# Fitting a minibinder to the helices of GrpE

A phenylalanine stands out among the leucines and arginines on a helical surface of our target, the nucleotide exchange factor GrpE from Xanthomonadaceae.

Target sequence: MTQPPAAVTPAVVDLAVDAWKLARLFERVVARLDAGEQGRYVNQARFLLRRIDATLEAAGARLVSIEGQVFEPGQAATPLNLADFDADTPLVVAQMLEPIVMGREGVLRMGTMLLQPRPQGASP

Starting minibinder, 71 residues: SLSPEEQAIAAFAENVLALYEEFEDEIKLFDENGNPVSIKEFKELLKKDKFKYVKVHMKQLADFLEKQLAQ

Co-folded model of the target and the binder:
Amino acid sequence: MTQPPAAVTPAVVDLAVDAWKLARLFERVVARLDAGEQGRYVNQARFLLRRIDATLEAAGARLVSIEGQVFEPGQAATPLNLADFDADTPLVVAQMLEPIVMGREGVLRMGTMLLQPRPQGASP
Amino acid sequence: SLSPEEQAIAAFAENVLALYEEFEDEIKLFDENGNPVSIKEFKELLKKDKFKYVKVHMKQLADFLEKQLAQ
Repeated sequence: MTQPPAAVTPAVVDLAVDAWKLARLFERVVARLDAGEQGRYVNQARFLLRRIDATLEAAGARLVSIEGQVFEPGQAATPLNLADFDADTPLVVAQMLEPIVMGREGVLRMGTMLLQPRPQGASP
Repeated sequence: SLSPEEQAIAAFAENVLALYEEFEDEIKLFDENGNPVSIKEFKELLKKDKFKYVKVHMKQLADFLEKQLAQ
């Protein structure tokens, strides 16, 4: 017997993006704790992110981050600070603010991101 | 049992409560109208309308965490 179809509704996508953002904020707050305390809470933050991913995979979606990749205009994320740079400046994704949401048939939701100049010393 | 959507909402509710437990007494909880609520009271709100109050609480936690990073 087939399982009920995965429910990848706008409501589920909204919750997933919000939960991802919350987990990212939690990670950043944990980074400000003492080193001994960081160990306990880092594992909790990673567990939280894995649970979010597992929940979405069961529903037929996944969250994608392109943080650290070379910026290309066809990527499924909107850069919020592109206008800050000259057109010829090589750029990389400095930070994902919202993840890309992928479904089985393609992009369900564009991500958002901040760019920065490509680090000097990157060679072929 | 639970549909995939209900499972997702339940998992997000557990995630929200886990973060509150880690930052207990530092995180203010409010209902949708801005009235302060205890964690016991918030758990009862989740039982009444899990989807609605998960969204409300996640927004409030995000706002709180952003303030922590700005300090």

Every structure and outcome here reflects a computational model's judgment, and none is a laboratory measurement. The model cannot place the starting binder on the target with confidence. Each step applies a binder mutation to the best design so far.

## Step 1: E22Y

Problem: What follows when tyrosine replaces a glutamate in binder helix 1?

Solution: Predicted binding is about the same. Neither version docks reliably, and the starting design stays.

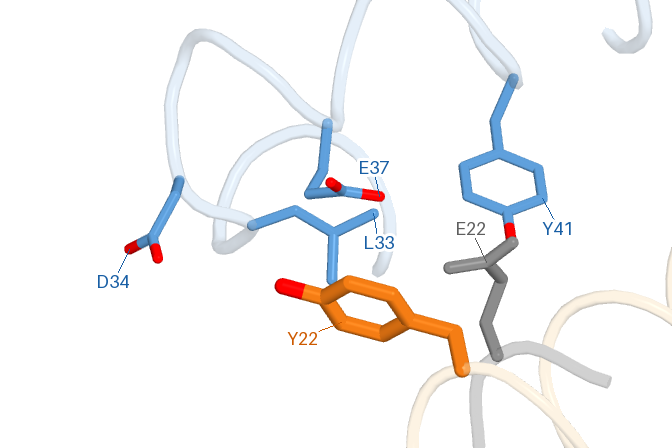
E22Y near target L33, D34, E37 and Y41, with the old binder overlaid on the new pose (old side chain gray, new orange, target residues blue). Throughout, dashed lines are the polar contacts of just the one model drawn; the text follows the consensus of the predictions, so the two can differ.

## Step 2: N15G

Problem: Glycine removes an amide side chain from helix 1. Does it matter?

Solution: The ranking hardly moves. Placement remains uncertain, and the binder keeps N15.

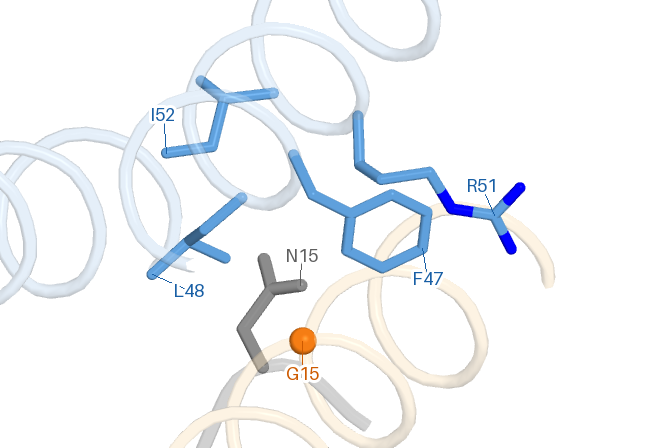
N15G beside target F47, L48, R51 and I52.

## Step 3: A62K

Problem: What does a long, positive lysine do in place of a helix 3 alanine?

Solution: Computed binding is essentially unchanged. The lysine rests against target L25, but this brings no clear advantage and is not kept.

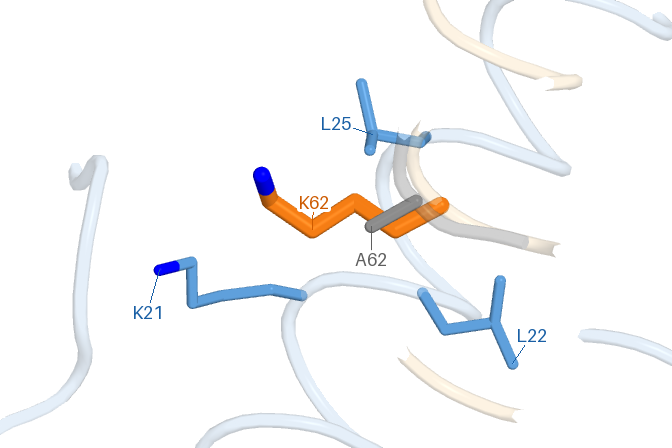
A62K with target K21, L22 and L25.

## Step 4: K55N

Problem: How does trading a helix 3 lysine for a shorter, neutral asparagine fare?

Solution: It ranks worse. The charge may matter, though neither version is placed firmly enough to tell.

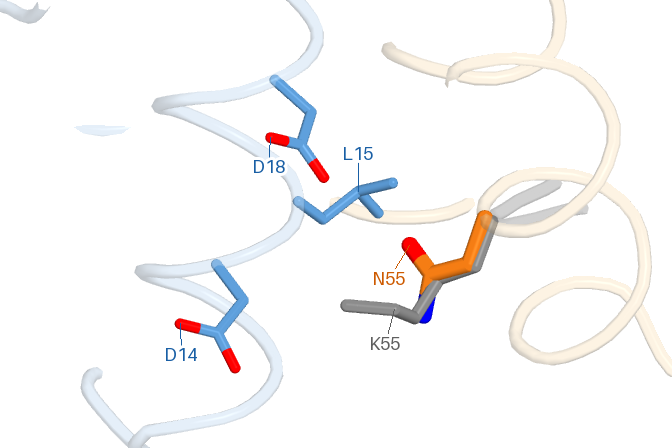
K55N near target D14, L15 and D18.

## Step 5: F23Y

Problem: What happens when an aromatic ring in helix 1 gains a hydroxyl?

Solution: Predicted binding is weaker. The position may prefer a nonpolar side chain, but no dependable contacts confirm this.

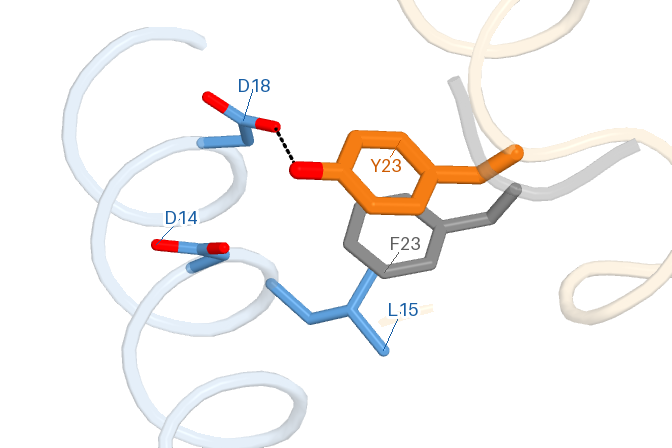
F23Y with target D14, L15 and D18, the old binder superimposed on the new pose.

## Step 6: L69M

Problem: Near the end of helix 3, how does flexible methionine compare with branched leucine?

Solution: It makes a poorer predicted binder. With both poses uncertain, the cause is unclear.

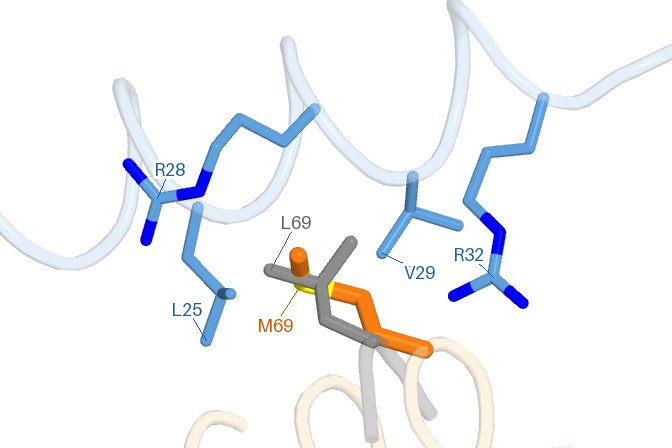
L69M beside target L25, R28, V29 and R32.

## Step 7: M58K

Problem: Lysine puts a charge where helix 3 has a methionine. Which way does computed binding move?

Solution: It goes down. Losing hydrophobic surface is a plausible cost, though there is no settled interface to inspect.

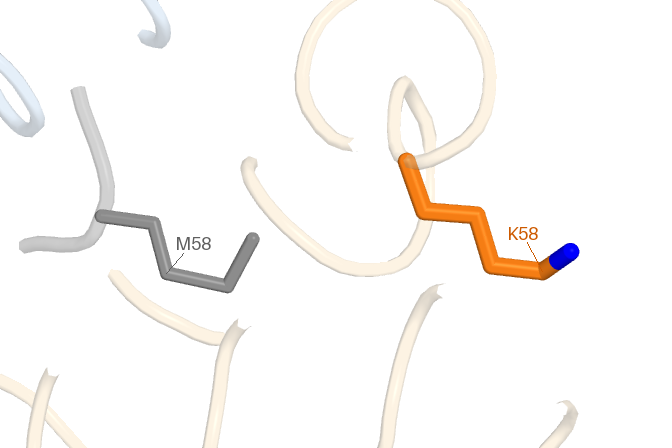
M58K, with the old binder overlaid on the new pose and no target residue close enough to draw.

## Step 8: Q68N

Problem: What comes of shortening a helix 3 amide side chain by one carbon?

Solution: The variant is less likely to bind, by the model. Docking stays unresolved, so contacts offer no explanation.

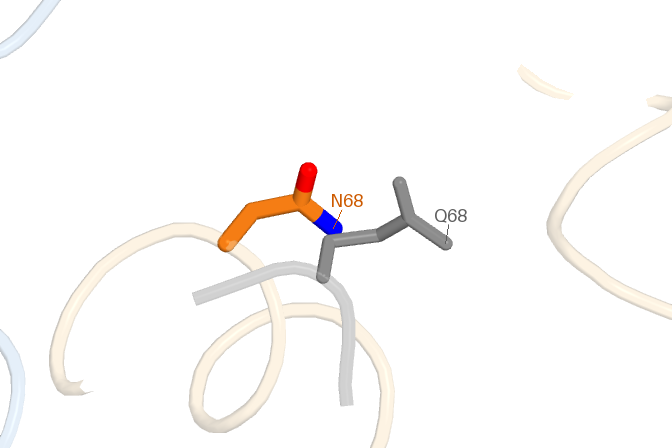
Q68N, with the old binder superimposed on the new pose and no target residue in range.

## Step 9: E66G

Problem: How does the design respond to glycine in place of a helix 3 glutamate?

Solution: It ranks worse, again without a trustworthy pose. Glycine may loosen the helix. The starting sequence remains the best design so far.

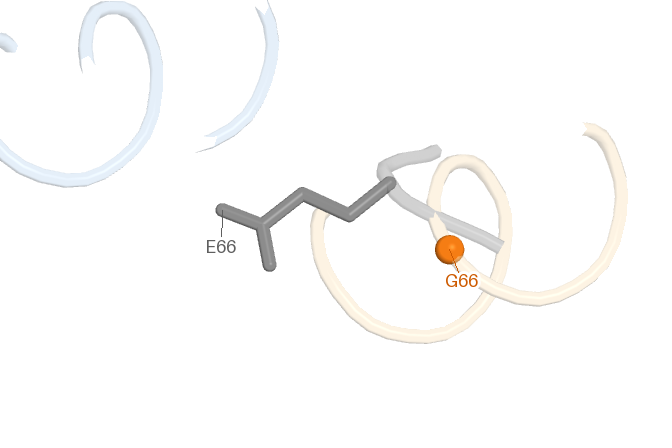
E66G, with the old binder overlaid on the new pose and no target residue nearby.

## Step 10: H57I

Problem: Hydrophobic isoleucine replaces a polar histidine in helix 3. What is the effect?

Solution: Predicted binding is far stronger, and H57I is carried forward. The model now places the binder, yet I57 makes no consistent contact with the target. The benefit is probably indirect: isoleucine may improve packing within the binder and so organize its binding face.

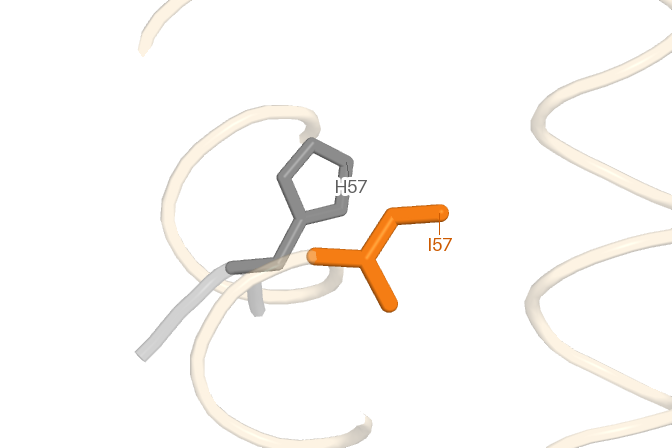
H57I, with no target residue close enough to draw.

## Step 11: V54F

Problem: What happens when a helix 3 valine grows into phenylalanine?

Solution: Computed binding goes down sharply. Binder V54 sits against target L15, whereas with F54 the model loses confidence in the pose. Both are hydrophobic, so the likely difficulty is fitting a ring into a space suited to valine.

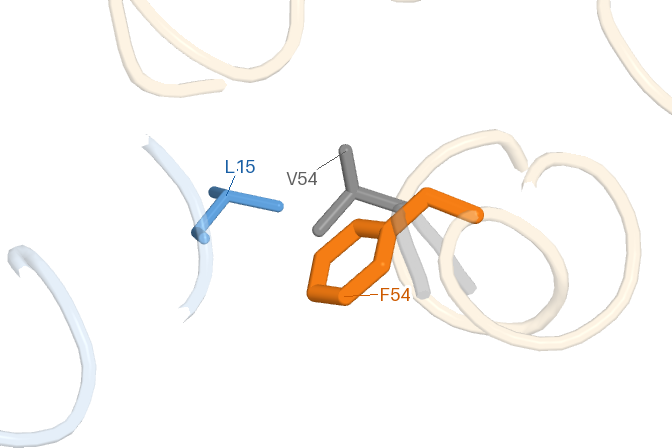
V54F beside target L15.

## Step 12: F12L

Problem: In helix 1, how does leucine compare with the larger phenylalanine?

Solution: It gives a better predicted binder, and F12L joins H57I. Binder F12 touches target L15, A16, A19, I52, T55 and L56. Leucine retains target L15, A16, I52 and T55, while a salt bridge between binder E14 and target R51 disappears. These losses do not explain the gain, but leucine may fit this largely nonpolar patch with less strain.

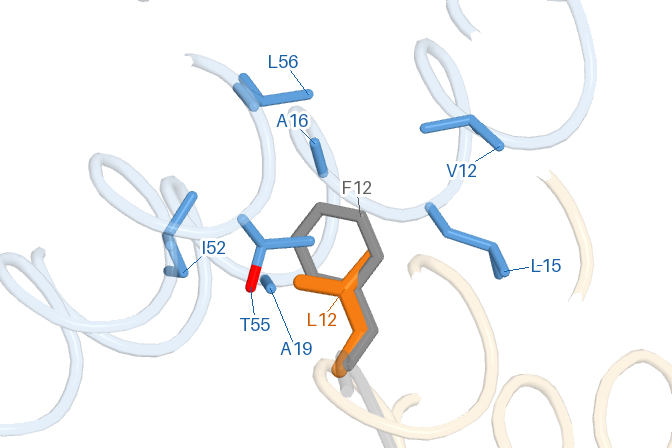
F12L among target V12, L15, A16, A19, I52, T55 and L56.

## Step 13: F23K

Problem: What follows when lysine replaces a helix 1 phenylalanine?

Solution: The design ranks far worse. Binder F23 lies against target F26, and with lysine the docking becomes unreliable. Together with F23Y, this suggests that the position favors a nonpolar ring over a polar or charged tip.

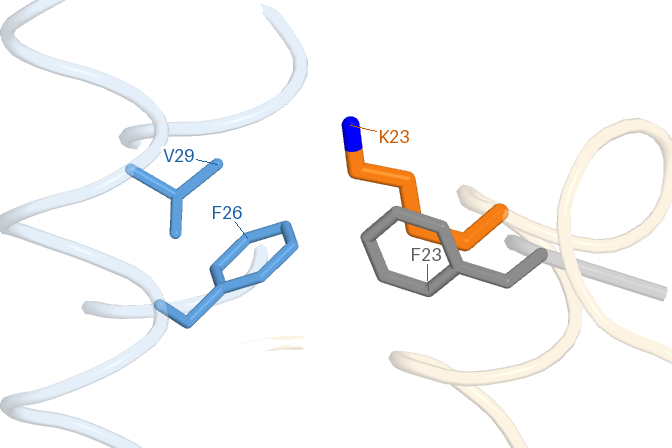
F23K near target F26 and V29.

## Step 14: L65P

Problem: How does proline fare in place of a helix 3 leucine?

Solution: The variant is much less likely to bind, by the model. Binder L65 meets target L25, F26 and V29, while the proline version has no dependable placement. Proline lacks a backbone hydrogen bond donor and probably distorts the helix.

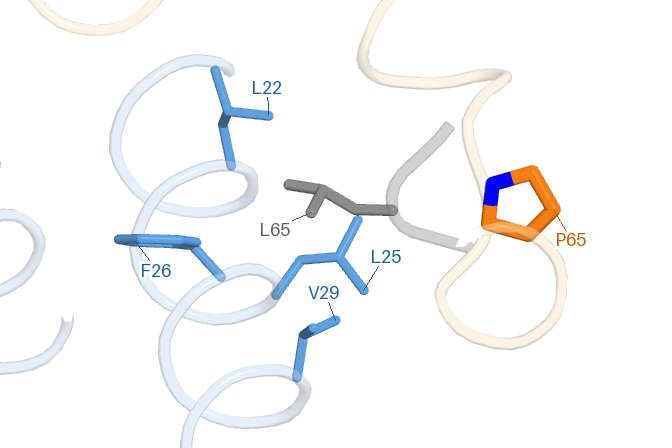
L65P with target L22, L25, F26 and V29, the variant overlaid on the earlier design's pose.

## Step 15: P4K

Problem: At the start of helix 1, what does exchanging proline for lysine do?

Solution: Predicted binding is weaker. Binder P4 touches target A7, but lysine finds no lasting partner. Binder A8 loses target V12, and binder L12 trades target T55 for A19. Proline is well tolerated at a helix's beginning, where its rigidity may hold this end against the target.

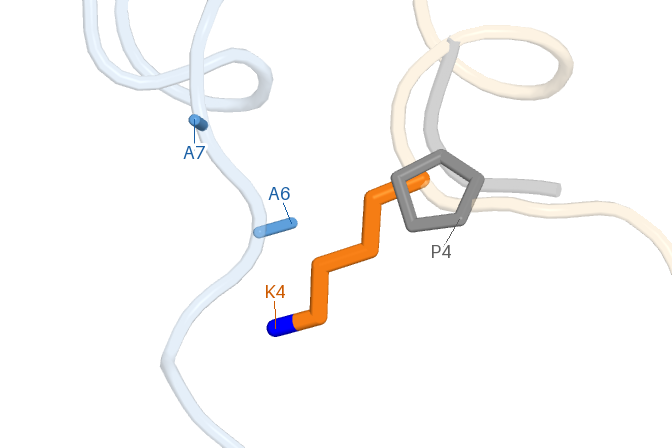
P4K beside target A6 and A7.

## Step 16: L65A

Problem: What happens when a helix 3 leucine is trimmed to alanine?

Solution: Computed binding goes up, and L65A is kept. Alanine gives up target V29 but still reaches L25 and F26. Elsewhere, binder F23 gains target R40 and Y41, and binder E26 forms a salt bridge with target R40. Unlike proline, alanine favors a helix, and its small size may let the binder settle so that helix 1 reaches these partners.

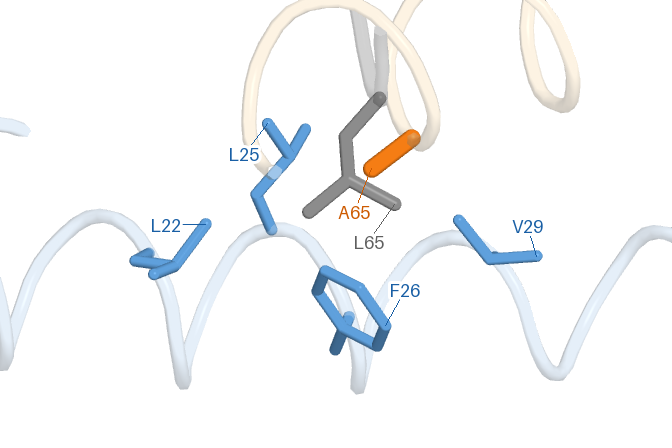
L65A with target L22, L25, F26 and V29.

## Step 17: K55W

Problem: How does a broad tryptophan ring compare with lysine in helix 3?

Solution: It makes a far poorer predicted binder. Binder K55 forms salt bridges with target D14 and D18 and leans on target L15. Tryptophan touches the same residues but cannot pair with the charges, and binder F51 loses target L15.

Binder A11 gains target T55, and binder N15 gains a hydrogen bond to the backbone of target R51, without offsetting the loss. Since K55N also ranks worse, positive charge is probably what this acidic spot favors.

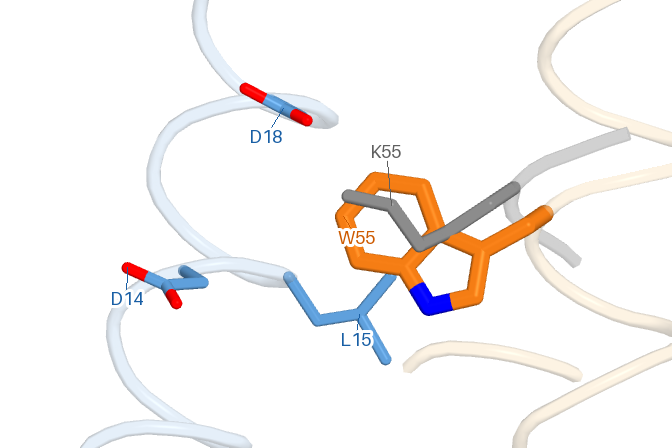
K55W against target D14, L15 and D18.

## Step 18: A65M

Problem: Methionine lengthens the side chain at position 65 in helix 3. What results?

Solution: The design ranks worse. Methionine adds target L22 and V29 to alanine's contacts with target L25 and F26. However, binder F23 loses target R40 and Y41, and binder E26 loses its salt bridge to target R40. The contacts gained with L65A vanish, supporting the idea that bulk here holds helix 1 away.

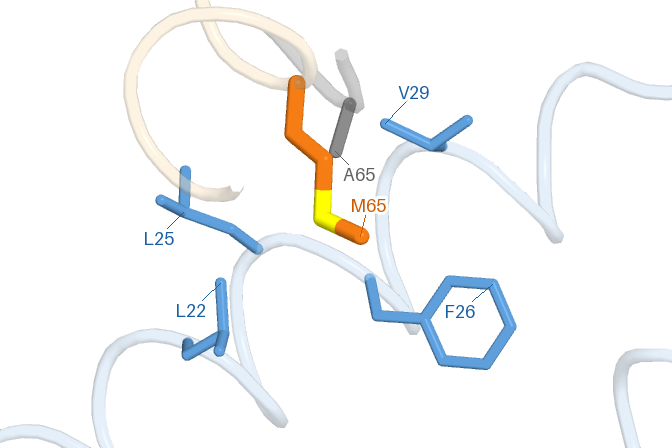
A65M beside target L22, L25, F26 and V29.

## Step 19: A62M

Problem: What does methionine do in place of alanine one turn earlier in helix 3?

Solution: Predicted binding is weaker. Binder A62 only grazes target L22 and L25, while methionine presses on both and on target D18. Binder A11 gains target T55, binder L19 gains target L48, and binder N15 forms a hydrogen bond to the backbone of target R51.

Meanwhile, binder F23 and E26 lose target R40, and binder F64 loses target Y41. Methionine may tilt the binder away from that region. Size alone may not be the cause, since A62K is neutral in the starting design.

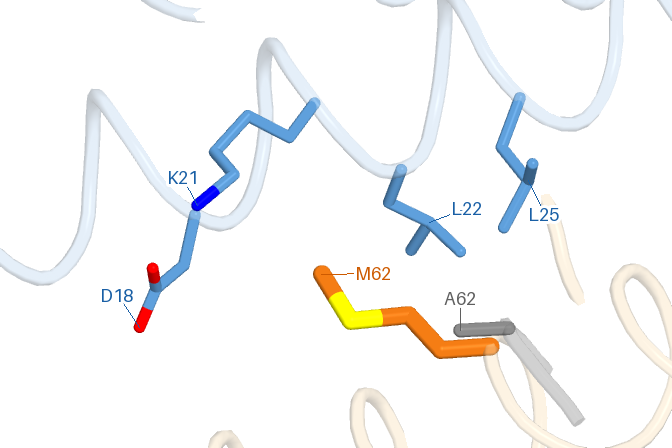
A62M near target D18, K21, L22 and L25.

## What this target wants

The best design overall is F12L+H57I+L65A. It ranks far better than the start and has a confidently predicted interface.

Final sequence: SLSPEEQAIAALAENVLALYEEFEDEIKLFDENGNPVSIKEFKELLKKDKFKYVKVIMKQLADFAEKQLAQ

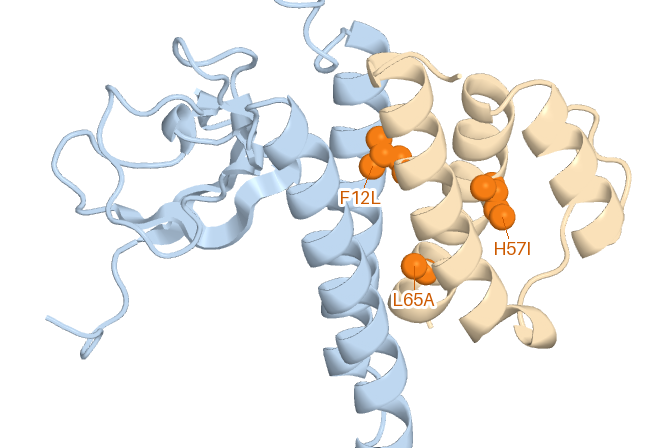
The whole final complex, with the target pale blue, the binder pale orange and the side chains of F12L+H57I+L65A as orange spheres.

The predictions favor a hydrophobic face built from binder helices 1 and 3. Binder I9, L12, F51, V54 and M58 gather around target L15, while binder L19, F23, L61, F64 and A65 surround target F26. Among the side chains tried, the model prefers leucine at binder position 12, valine at 54, phenylalanine at 23 and alanine at 65. It also favors proline at 4, and isoleucine at 57 despite its lack of a steady target contact.

Complementary charges flank this face: binder K55 pairs with target D14 and D18, and binder E22 and E26 with target R40. The evidence for needing a charge is strongest at position 55.

The predictions argue against removing that charge, adding polarity at binder positions 23 or 58, or placing proline at 65 or glycine at 66. They also disfavor phenylalanine at 54 and methionine at 62 or 65. Extra packing at one position can cost contacts elsewhere, so each mutation is best judged across the whole interface.